# Reshaping a nanobody against a Leptospira MarR regulator

The surface under this nanobody was made of an exposed loop, neighbouring strands carrying charged side chains, and flanking helices with hydrophobic patches. It belonged to a MarR family transcriptional regulator from Leptospira.

Target sequence: MKRKAKKGDALLELLKVFLENPGLSFSRRVLQKRIRKTVRTTNYNLNRLVKSGIIRREGSILYTLSERYYLKFVHNGGKRI

Starting nanobody: QVQLVESGGGLVQAGGSLRLSCGASGTSSSFSVMGWYRQASGKQRELVASIYRYGKTDYADSVKGRFTISRDNAKNTVYLQMNSLKPEDTAVYYCKARGADVDSPADYWGQGTQVTVSS

Predicted structure:
């Protein structure tokens, strides 16, 4: 392993998952598996993304890209790169 | 468990309009995409229109400008407004929906509703 995980990397990796899959919903367990981080690191960064309004909870166990964020920054107002 | 039920089909004169509806019954999660396919007698099923959770739409070239897809996420319902209907639009129209939960992917299909456009 050339590089160990950091908090900054986890936030960016989560963001990529949501932006590449608009309209899909993910459990914390699936997200943790995809970004290959601990439960603690995954939860910490998910909470940051929820607080910032980039993602929202869907029901009790799923997360999805916020419709407000998608419409404002991805679909209507800007370039995704 | 999840059932898609289409309504609004029927017989209509060329140039007329119909509005199709498709509602999901049962306790279902949200859908990432909902849409309409059609199959004319002796032909393959083809996409007519689809709409994503956040409003992006795709249309077959043959229906652009005449058909409008919309959805009501709170009701898990998708609609197809069909204007300026032509005999070539005659087909069975099927509703399709795909579940949003990536860990439980599923495609659901309705039973179909007949649309017949007479000249």
């Amino acid at each position: 392993m050339k590089r160990k995980a950091k908090k900054g990397d986890a936030l960016l990796e989560l963001l990529k998952v949501f932006l590449e899959n608009p309209g899909l919903s993910f459990s914390r367990r699936v997200l943790q598996k995809r970004i290959r981080k601990t439960v603690r690191t995954t939860n910490y960064n998910l909470n940051r993304l929820v607080k910032s309004g980039i993602i929202r909870r869907e029901g009790s166990i799923l997360y999805t890209l916020s419709e407000r964020y998608y419409l404002k920054f991805v679909h209507n107002g800007g370039k995704r790169i | 468990q999840v059932q898609l039920v289409e309504s609004g089909g029927g017989l209509v004169q060329a140039g007329g309009s119909l509005r199709l509806s498709c509602g999901a019954s049962g306790t279902s999660s949200s859908f990432s995409v909902m849409g309409w396919y059609r199959q004319a007698s002796g032909k393959q099923r083809e996409l007519v229109a689809s709409i994503y959770r956040y409003g992006k739409t795709d249309y077959a070239d043959s229906v652009k400008g005449r058909f409008t897809i919309s959805r009501d996420n709170a009701k898990n319902t998708v609609y197809l407004q069909m204007n300026s209907l032509k005999p070539e639009d005659t087909a069975v129209y099927y509703c399709k929906a795909r579940g949003a939960d990536v860990d439980s992917p599923a495609d659901y299909w309705g039973q179909g509703t007949q649309v017949t456009v007479s000249s």

Every structure and binding outcome here came from computation rather than measurement. Numbering runs sequentially along each chain, without an antibody scheme. A script chose the replacements, and each mutant was built on and compared with the best design so far, the incumbent.

## R53L + D103Y

The binder's R53, in CDR2, formed a salt bridge with target E58 and a hydrogen bond with T64. Its D103, in CDR3, rested against target V30. R53L + D103Y yielded a binder predicted to grip less firmly than the incumbent. No reliable pose emerged, but leucine could not have supplied arginine's polar bonds.

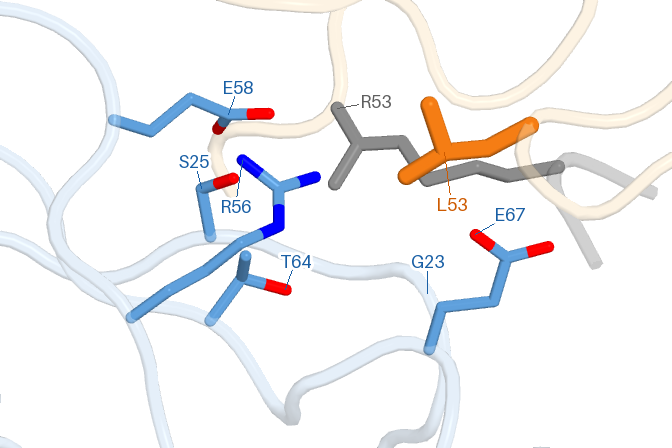
R53L near target E58 and T64, with the old side chain gray, the new one orange and target residues blue. Each close-up shows one of several predicted models, with close polar atoms joined by dashes; some don't hold up in repeat predictions, and the text doesn't count them.

## R53H + V102L

This mutant changed the same arginine along with the binder's V102, which nestled against target L24 and F26 and bonded backbone to backbone with S25. For predicted binding, the pair was strongly detrimental. Its placement was uncertain. Histidine may have been too short to reach target E58, or leucine the wrong shape.

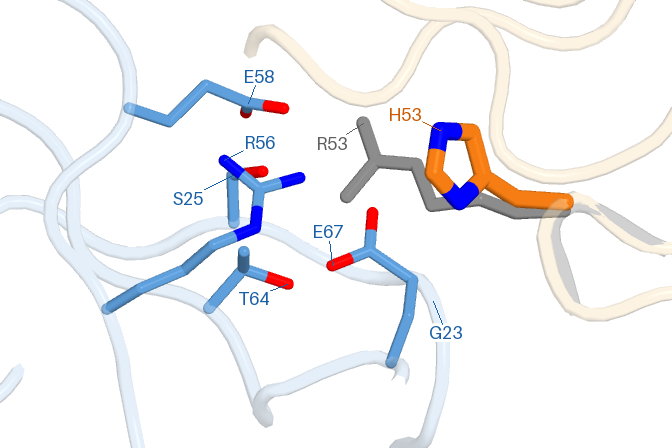
R53H, laid onto the earlier pose, near target E58 and T64.

## Y54I + A100G + D101F

The binder's Y54 lay across target P22, G23, E67 and Y70, hydrogen-bonding to the L65 backbone. In CDR3, A100 bonded to the backbone of target S25, and D101 leaned on target L62. The computed outcome was negative for binding. The model could not settle on a pose, and losing tyrosine's ring and hydroxyl was only one possible cause.

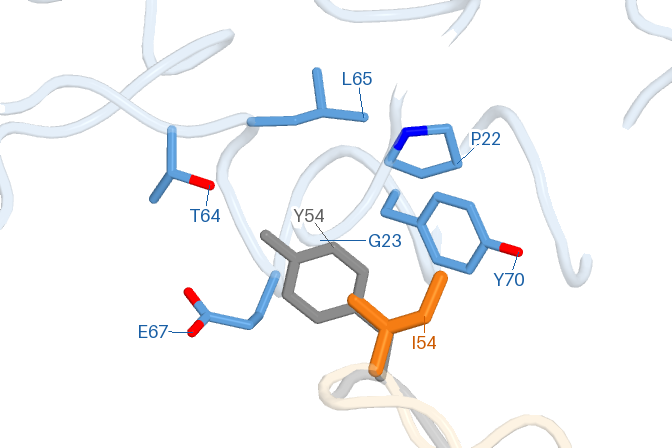
Y54I, laid onto the earlier pose, near target P22, L65 and Y70.

## S30E + D101E

The binder's S30, in CDR1, hydrogen-bonded to target E58, while D101 touched target L62. Predicted binding after these replacements was about unchanged, so the incumbent stayed. The binder's E30 formed a salt bridge with target R56 but also sat near the like-charged E58, so attraction and repulsion may have cancelled. Its E101 kept the contact with target L62.

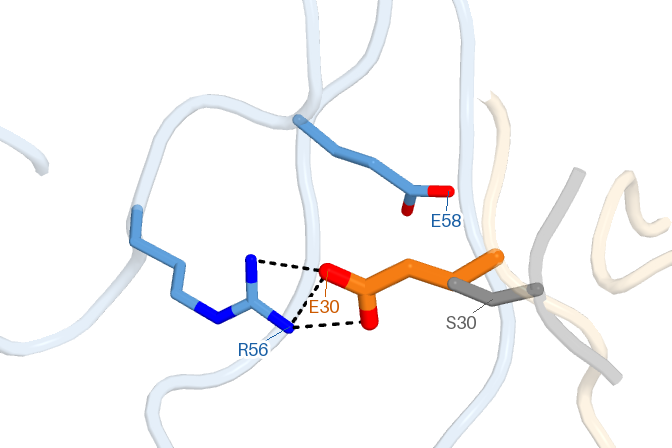
S30E beside target R56 and E58.

## S30T + Y54Q

Here the serine bonded to target E58 changed together with the tyrosine covering target P22 and Y70. The replacements yielded a looser binder in the prediction, without a trustworthy pose. Threonine retained a hydroxyl, so I would suspect the loss of tyrosine's broad face first.

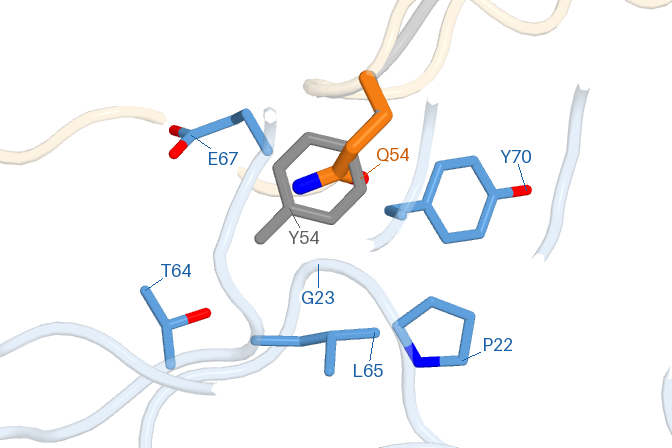
Y54Q, laid onto the earlier pose, near target P22 and Y70.

## R53W + D103V

Next came the binder's arginine facing target E58 and its aspartate beside target V30. The nanobody carrying R53W + D103V fell far short of the incumbent in modelled binding. Its pose was unresolved. Both replacements traded charge for hydrophobic surface, which this polar neighbourhood probably suited poorly.

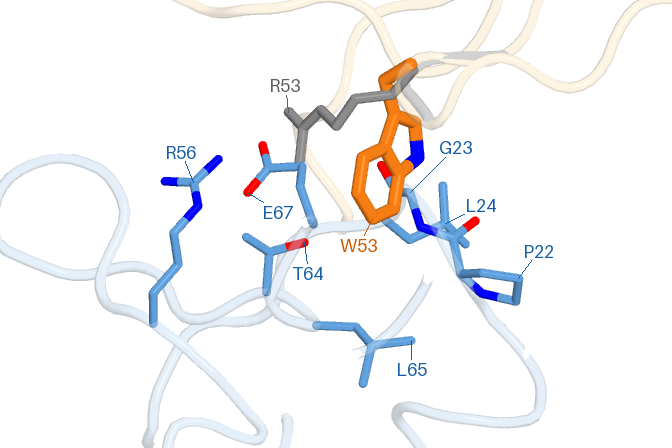
R53W, laid onto the earlier pose, near target G23, R56 and T64.

## A100Q + D101M + V102L

These consecutive CDR3 residues ran along target S25, L62, L24 and F26. Replacing them gave a binder expected to hold the target less firmly. No dependable structure resulted, though the larger side chains may have crowded the backbone pairing with target S25.

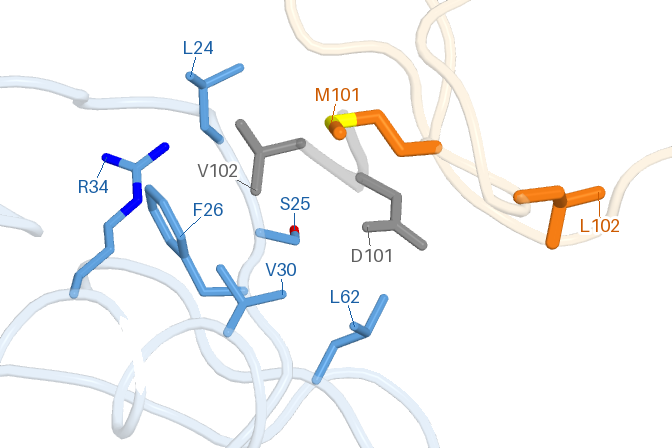
V102L and D101M, laid onto the earlier pose, near target L24, F26 and L62.

## Y54W + D103Y

The binder's Y54 had bonded to the backbone of target L65, and its D103 had touched target V30. Larger aromatics at both positions were detrimental to predicted binding, and left the pose in doubt. Tryptophan may not have fitted where tyrosine did, although D103Y could equally have been responsible.

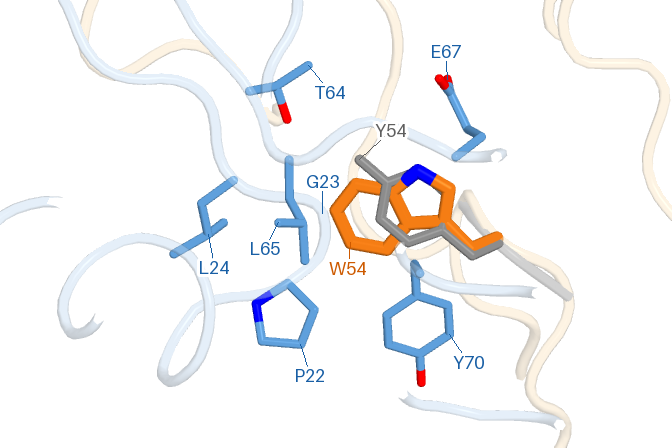
Y54W, laid onto the earlier pose, near target P22, L65 and Y70.

## S32Q + A100H

The binder's S32 grazed target G23 and L24, and its A100 paired with the target S25 backbone. Against the incumbent, the computed result was negative. With no credible pose, crowding of the target loop remained only a guess.

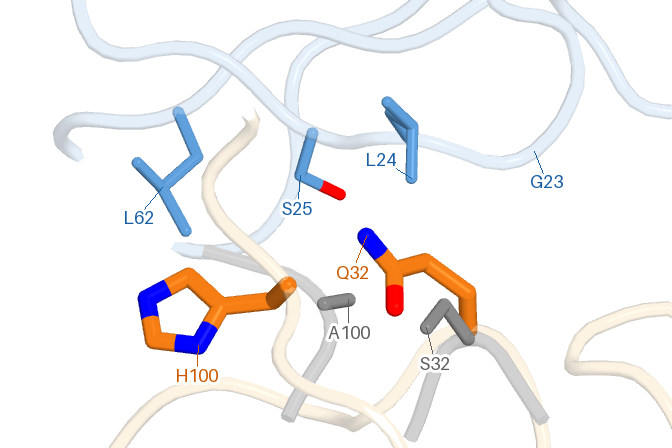
A100H and S32Q near target G23, L24 and S25.

## G99S + D101A

The binder's G99 had no lasting contact with the target, while D101 rested on target L62. Predicted binding improved greatly, and this mutant became the incumbent.

The binder's S99 still made no steady contact, and A101 only brushed target S25 and L62. Elsewhere, its D103 gained hydrogen bonds to the side chain and backbone of target S27, and R53 gained one to target S25. Removing a charge beside a leucine, or restricting a flexible glycine, may have seated CDR3 better. Neither replacement was tested alone.

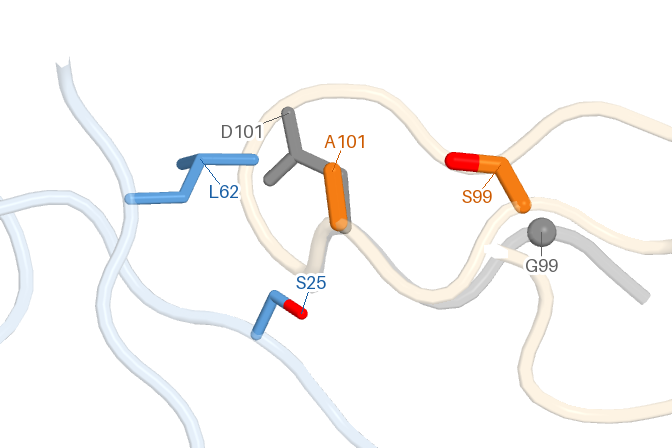
D101A and G99S with target S25 and L62.

## S29T + S32N + R53Y

The binder's S29 skimmed target L62, and S32 skimmed target G23 and L24. Its R53 now had salt bridges to both target E58 and E67. These replacements yielded a looser predicted binder. T29 met target E58, N32 met target L24, and Y53 hydrogen-bonded to target R56 and E67. Those contacts apparently could not repay the lost salt bridges.

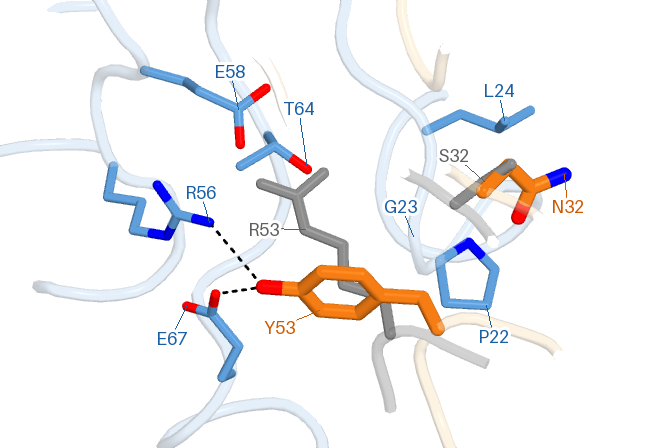
R53Y and S32N near target L24, R56, E58 and E67.

## R53I + A101R

The binder's R53 bridged the target's glutamates, while A101 lightly touched target S25 and L62. This mutant heavily underperformed the incumbent in computed binding. I53 made only glancing contact, and R101 lay on target L62. The binder's D103 also lost its bonds to target S27 and R29, suggesting that both CDR2 and CDR3 had been unsettled.

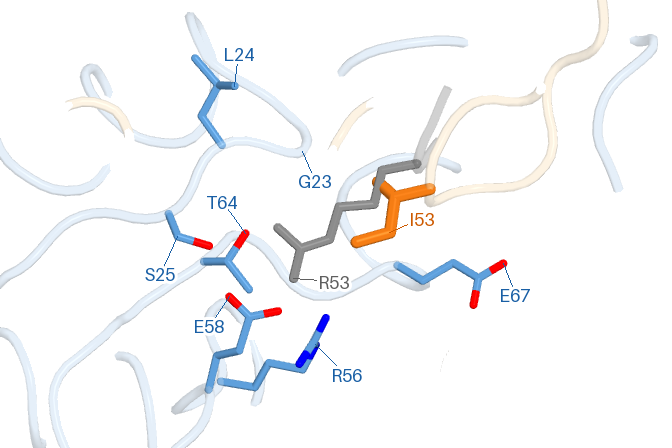
R53I near target G23, R56 and E58.

## V102Y + D103N

The binder's V102 sat against target L24 and F26, while D103 bonded to target S27 and formed a salt bridge with target R29. The mutant was predicted to grip far less firmly, and could not be placed with confidence. Tyrosine may have overfilled the valine's site, and asparagine lacked the charge.

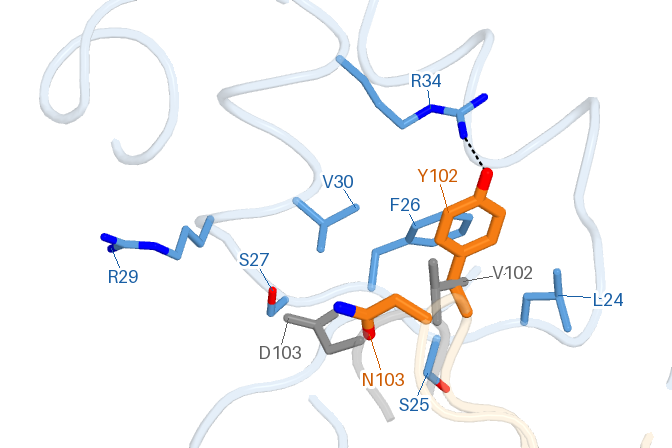
V102Y and D103N near target L24, F26, S27 and R29.

## S30D + R53Q

Both original residues faced target E58, the serine faintly and the arginine through a salt bridge. For modelled binding, the pair was severely detrimental. No pose was convincing, but adding negative charge while removing positive charge near a glutamate was a plausible cause.

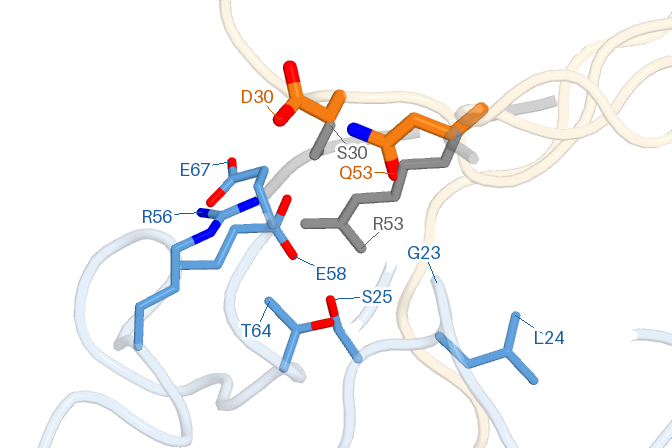
R53Q and S30D near target R56, E58 and E67.

## S29F + S30G + K56R

The binder's S29 and S30 lay at the fringe, brushing target L62 and E58 respectively, and its K56 made no steady contact. The computed outcome was positive, and all these replacements were carried forward. G30 hydrogen-bonded through its backbone to target E58, perhaps helped by glycine's flexibility. F29 touched the target only lightly and the binder's R56 stayed clear, so the contacts explained little more.

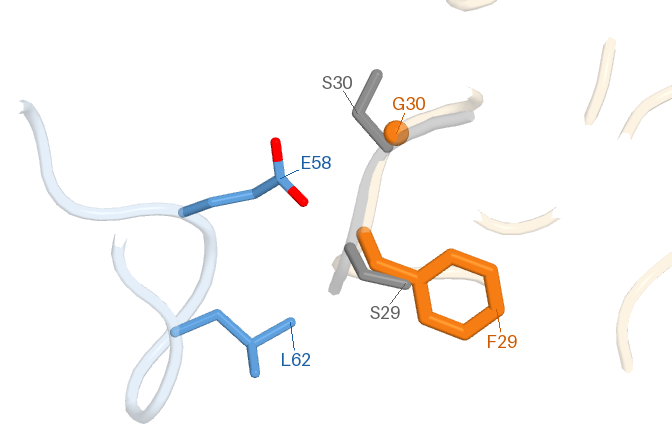
S30G and S29F beside target E58 and L62.

## F29H + G30Y

The binder's F29 grazed target E58 and L62, and G30 held that backbone bond. After these replacements, predicted binding was reduced. H29 lost steady contact, while Y30 lay against target E58 and G59 and bonded to the G59 backbone. The binder's R53 lost its salt bridge to target E67, so the new bulk may have shifted CDR2.

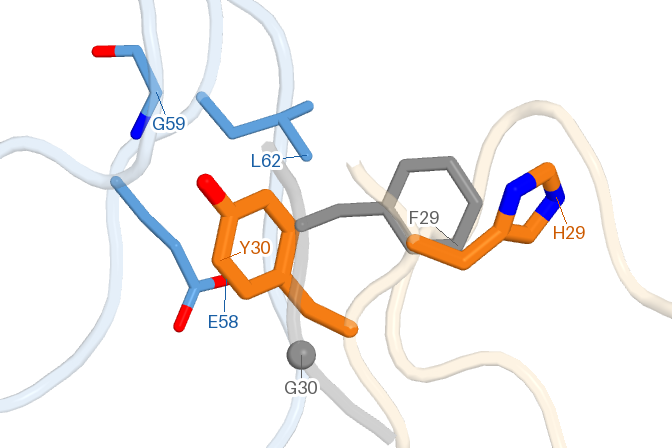
G30Y and F29H near target E58, G59 and L62.

## F29Y + G55K + D103T

The binder's F29 and G55 had marginal contacts, the latter with target I81, whereas D103 hydrogen-bonded to target S27. The replacements yielded a much looser binder in the model. Y29 settled on target L62, K55 found no steady partner, and T103 merely brushed target V30. Losing the bonds to target S27 probably mattered, though replacing the glycine could also have strained CDR2.

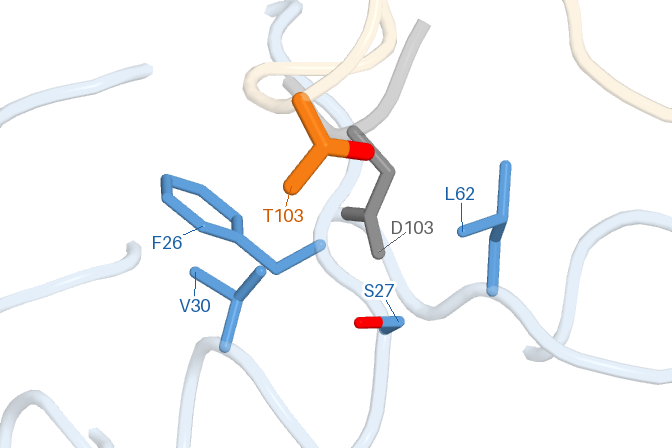
D103T near target S27 and V30.

## S32N + A106G

The binder's S32 was just within reach of target G23 and L24, and A106 had no stable contact. This mutant outperformed the incumbent in predicted binding and took its place.

N32 pressed against target L24, while G106 remained out of contact. The binder's Y54 gained target F73 but left G23, and R53 gave up its bonds to target T64 and E67. A closer fit along the target loop may have helped. S32N had earlier accompanied a predicted loss alongside S29T + R53Y, a reminder that a combined result cannot judge one replacement.

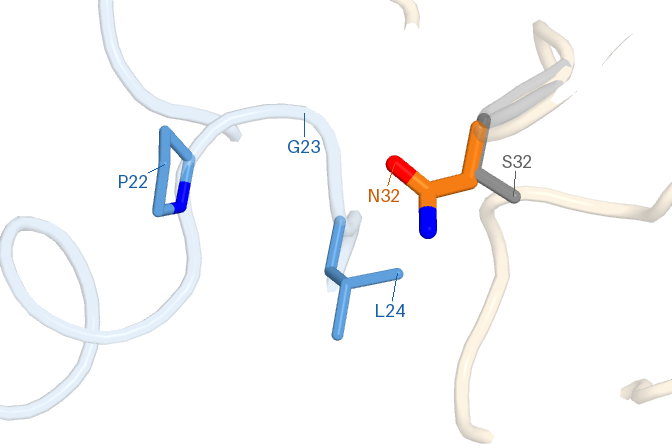
S32N near target P22, G23 and L24.

## N32G + V102I

The binder's N32 and V102 both contacted target L24, and V102 also touched F26. Replacing them gave a binder predicted to grip much less firmly. I102 kept target F26 and the backbone bond to S25, but neither new residue held L24. The binder's Y54 also slipped off target P22 and F73. Uncovering that leucine plausibly contributed.

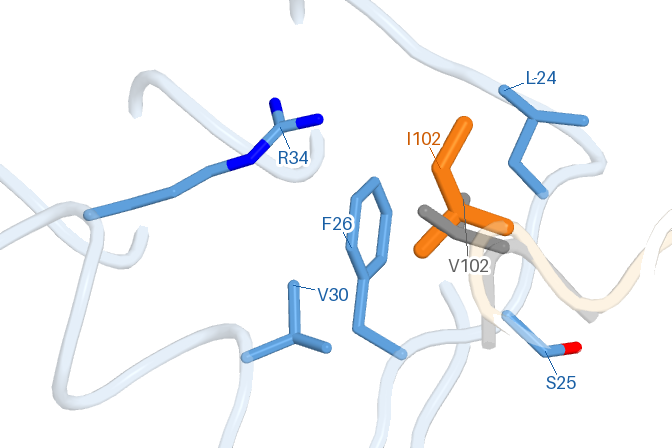
V102I near target L24, S25 and F26.

## What the target asked of a binder

The best design carried S29F + S30G + S32N + K56R + G99S + D101A + A106G. Its predicted binding was far better than the starting nanobody's, and its interface was modelled with confidence.

Final nanobody: QVQLVESGGGLVQAGGSLRLSCGASGTSFGFNVMGWYRQASGKQRELVASIYRYGRTDYADSVKGRFTISRDNAKNTVYLQMNSLKPEDTAVYYCKARSAAVDSPGDYWGQGTQVTVSS

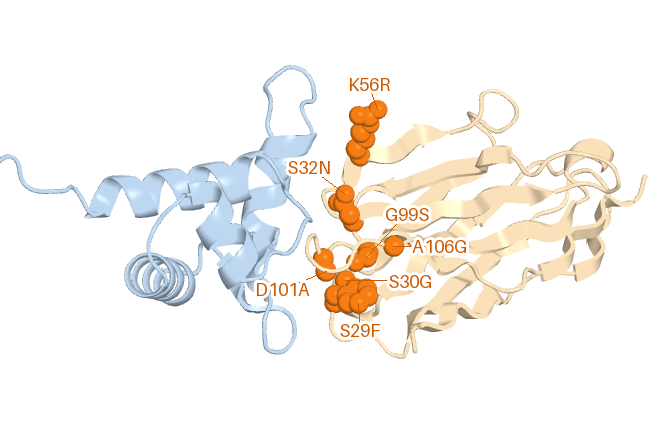
The final complex, with the target pale blue, the binder pale orange and side chains differing from the start as orange spheres.

The predictions favored a binder that followed the target's exposed loop closely. Binder positions 100 and 102 paired with the backbone of target S25, with a small alanine at 100 and a compact valine at 102 covering target L24 and F26. Aspartate at 103 supplied hydrogen bonds to target S27. In CDR2, the predictions favored arginine at 53, long and positive enough to pair with target E58, and tyrosine at 54, spread over target P22, Y70 and F73.

Around that core, the favored combinations had glycine at binder position 30 bonding to target E58, asparagine at 32 against target L24, and alanine at 101 alongside serine at 99. The framework's N73 added a hydrogen bond to target E67.

The predictions argued against removing the charge at binder position 53 or 103, exchanging the tyrosine at 54, or enlarging 100 or 102. Because every mutant combined replacements, these preferences remained inferences from recurring patterns.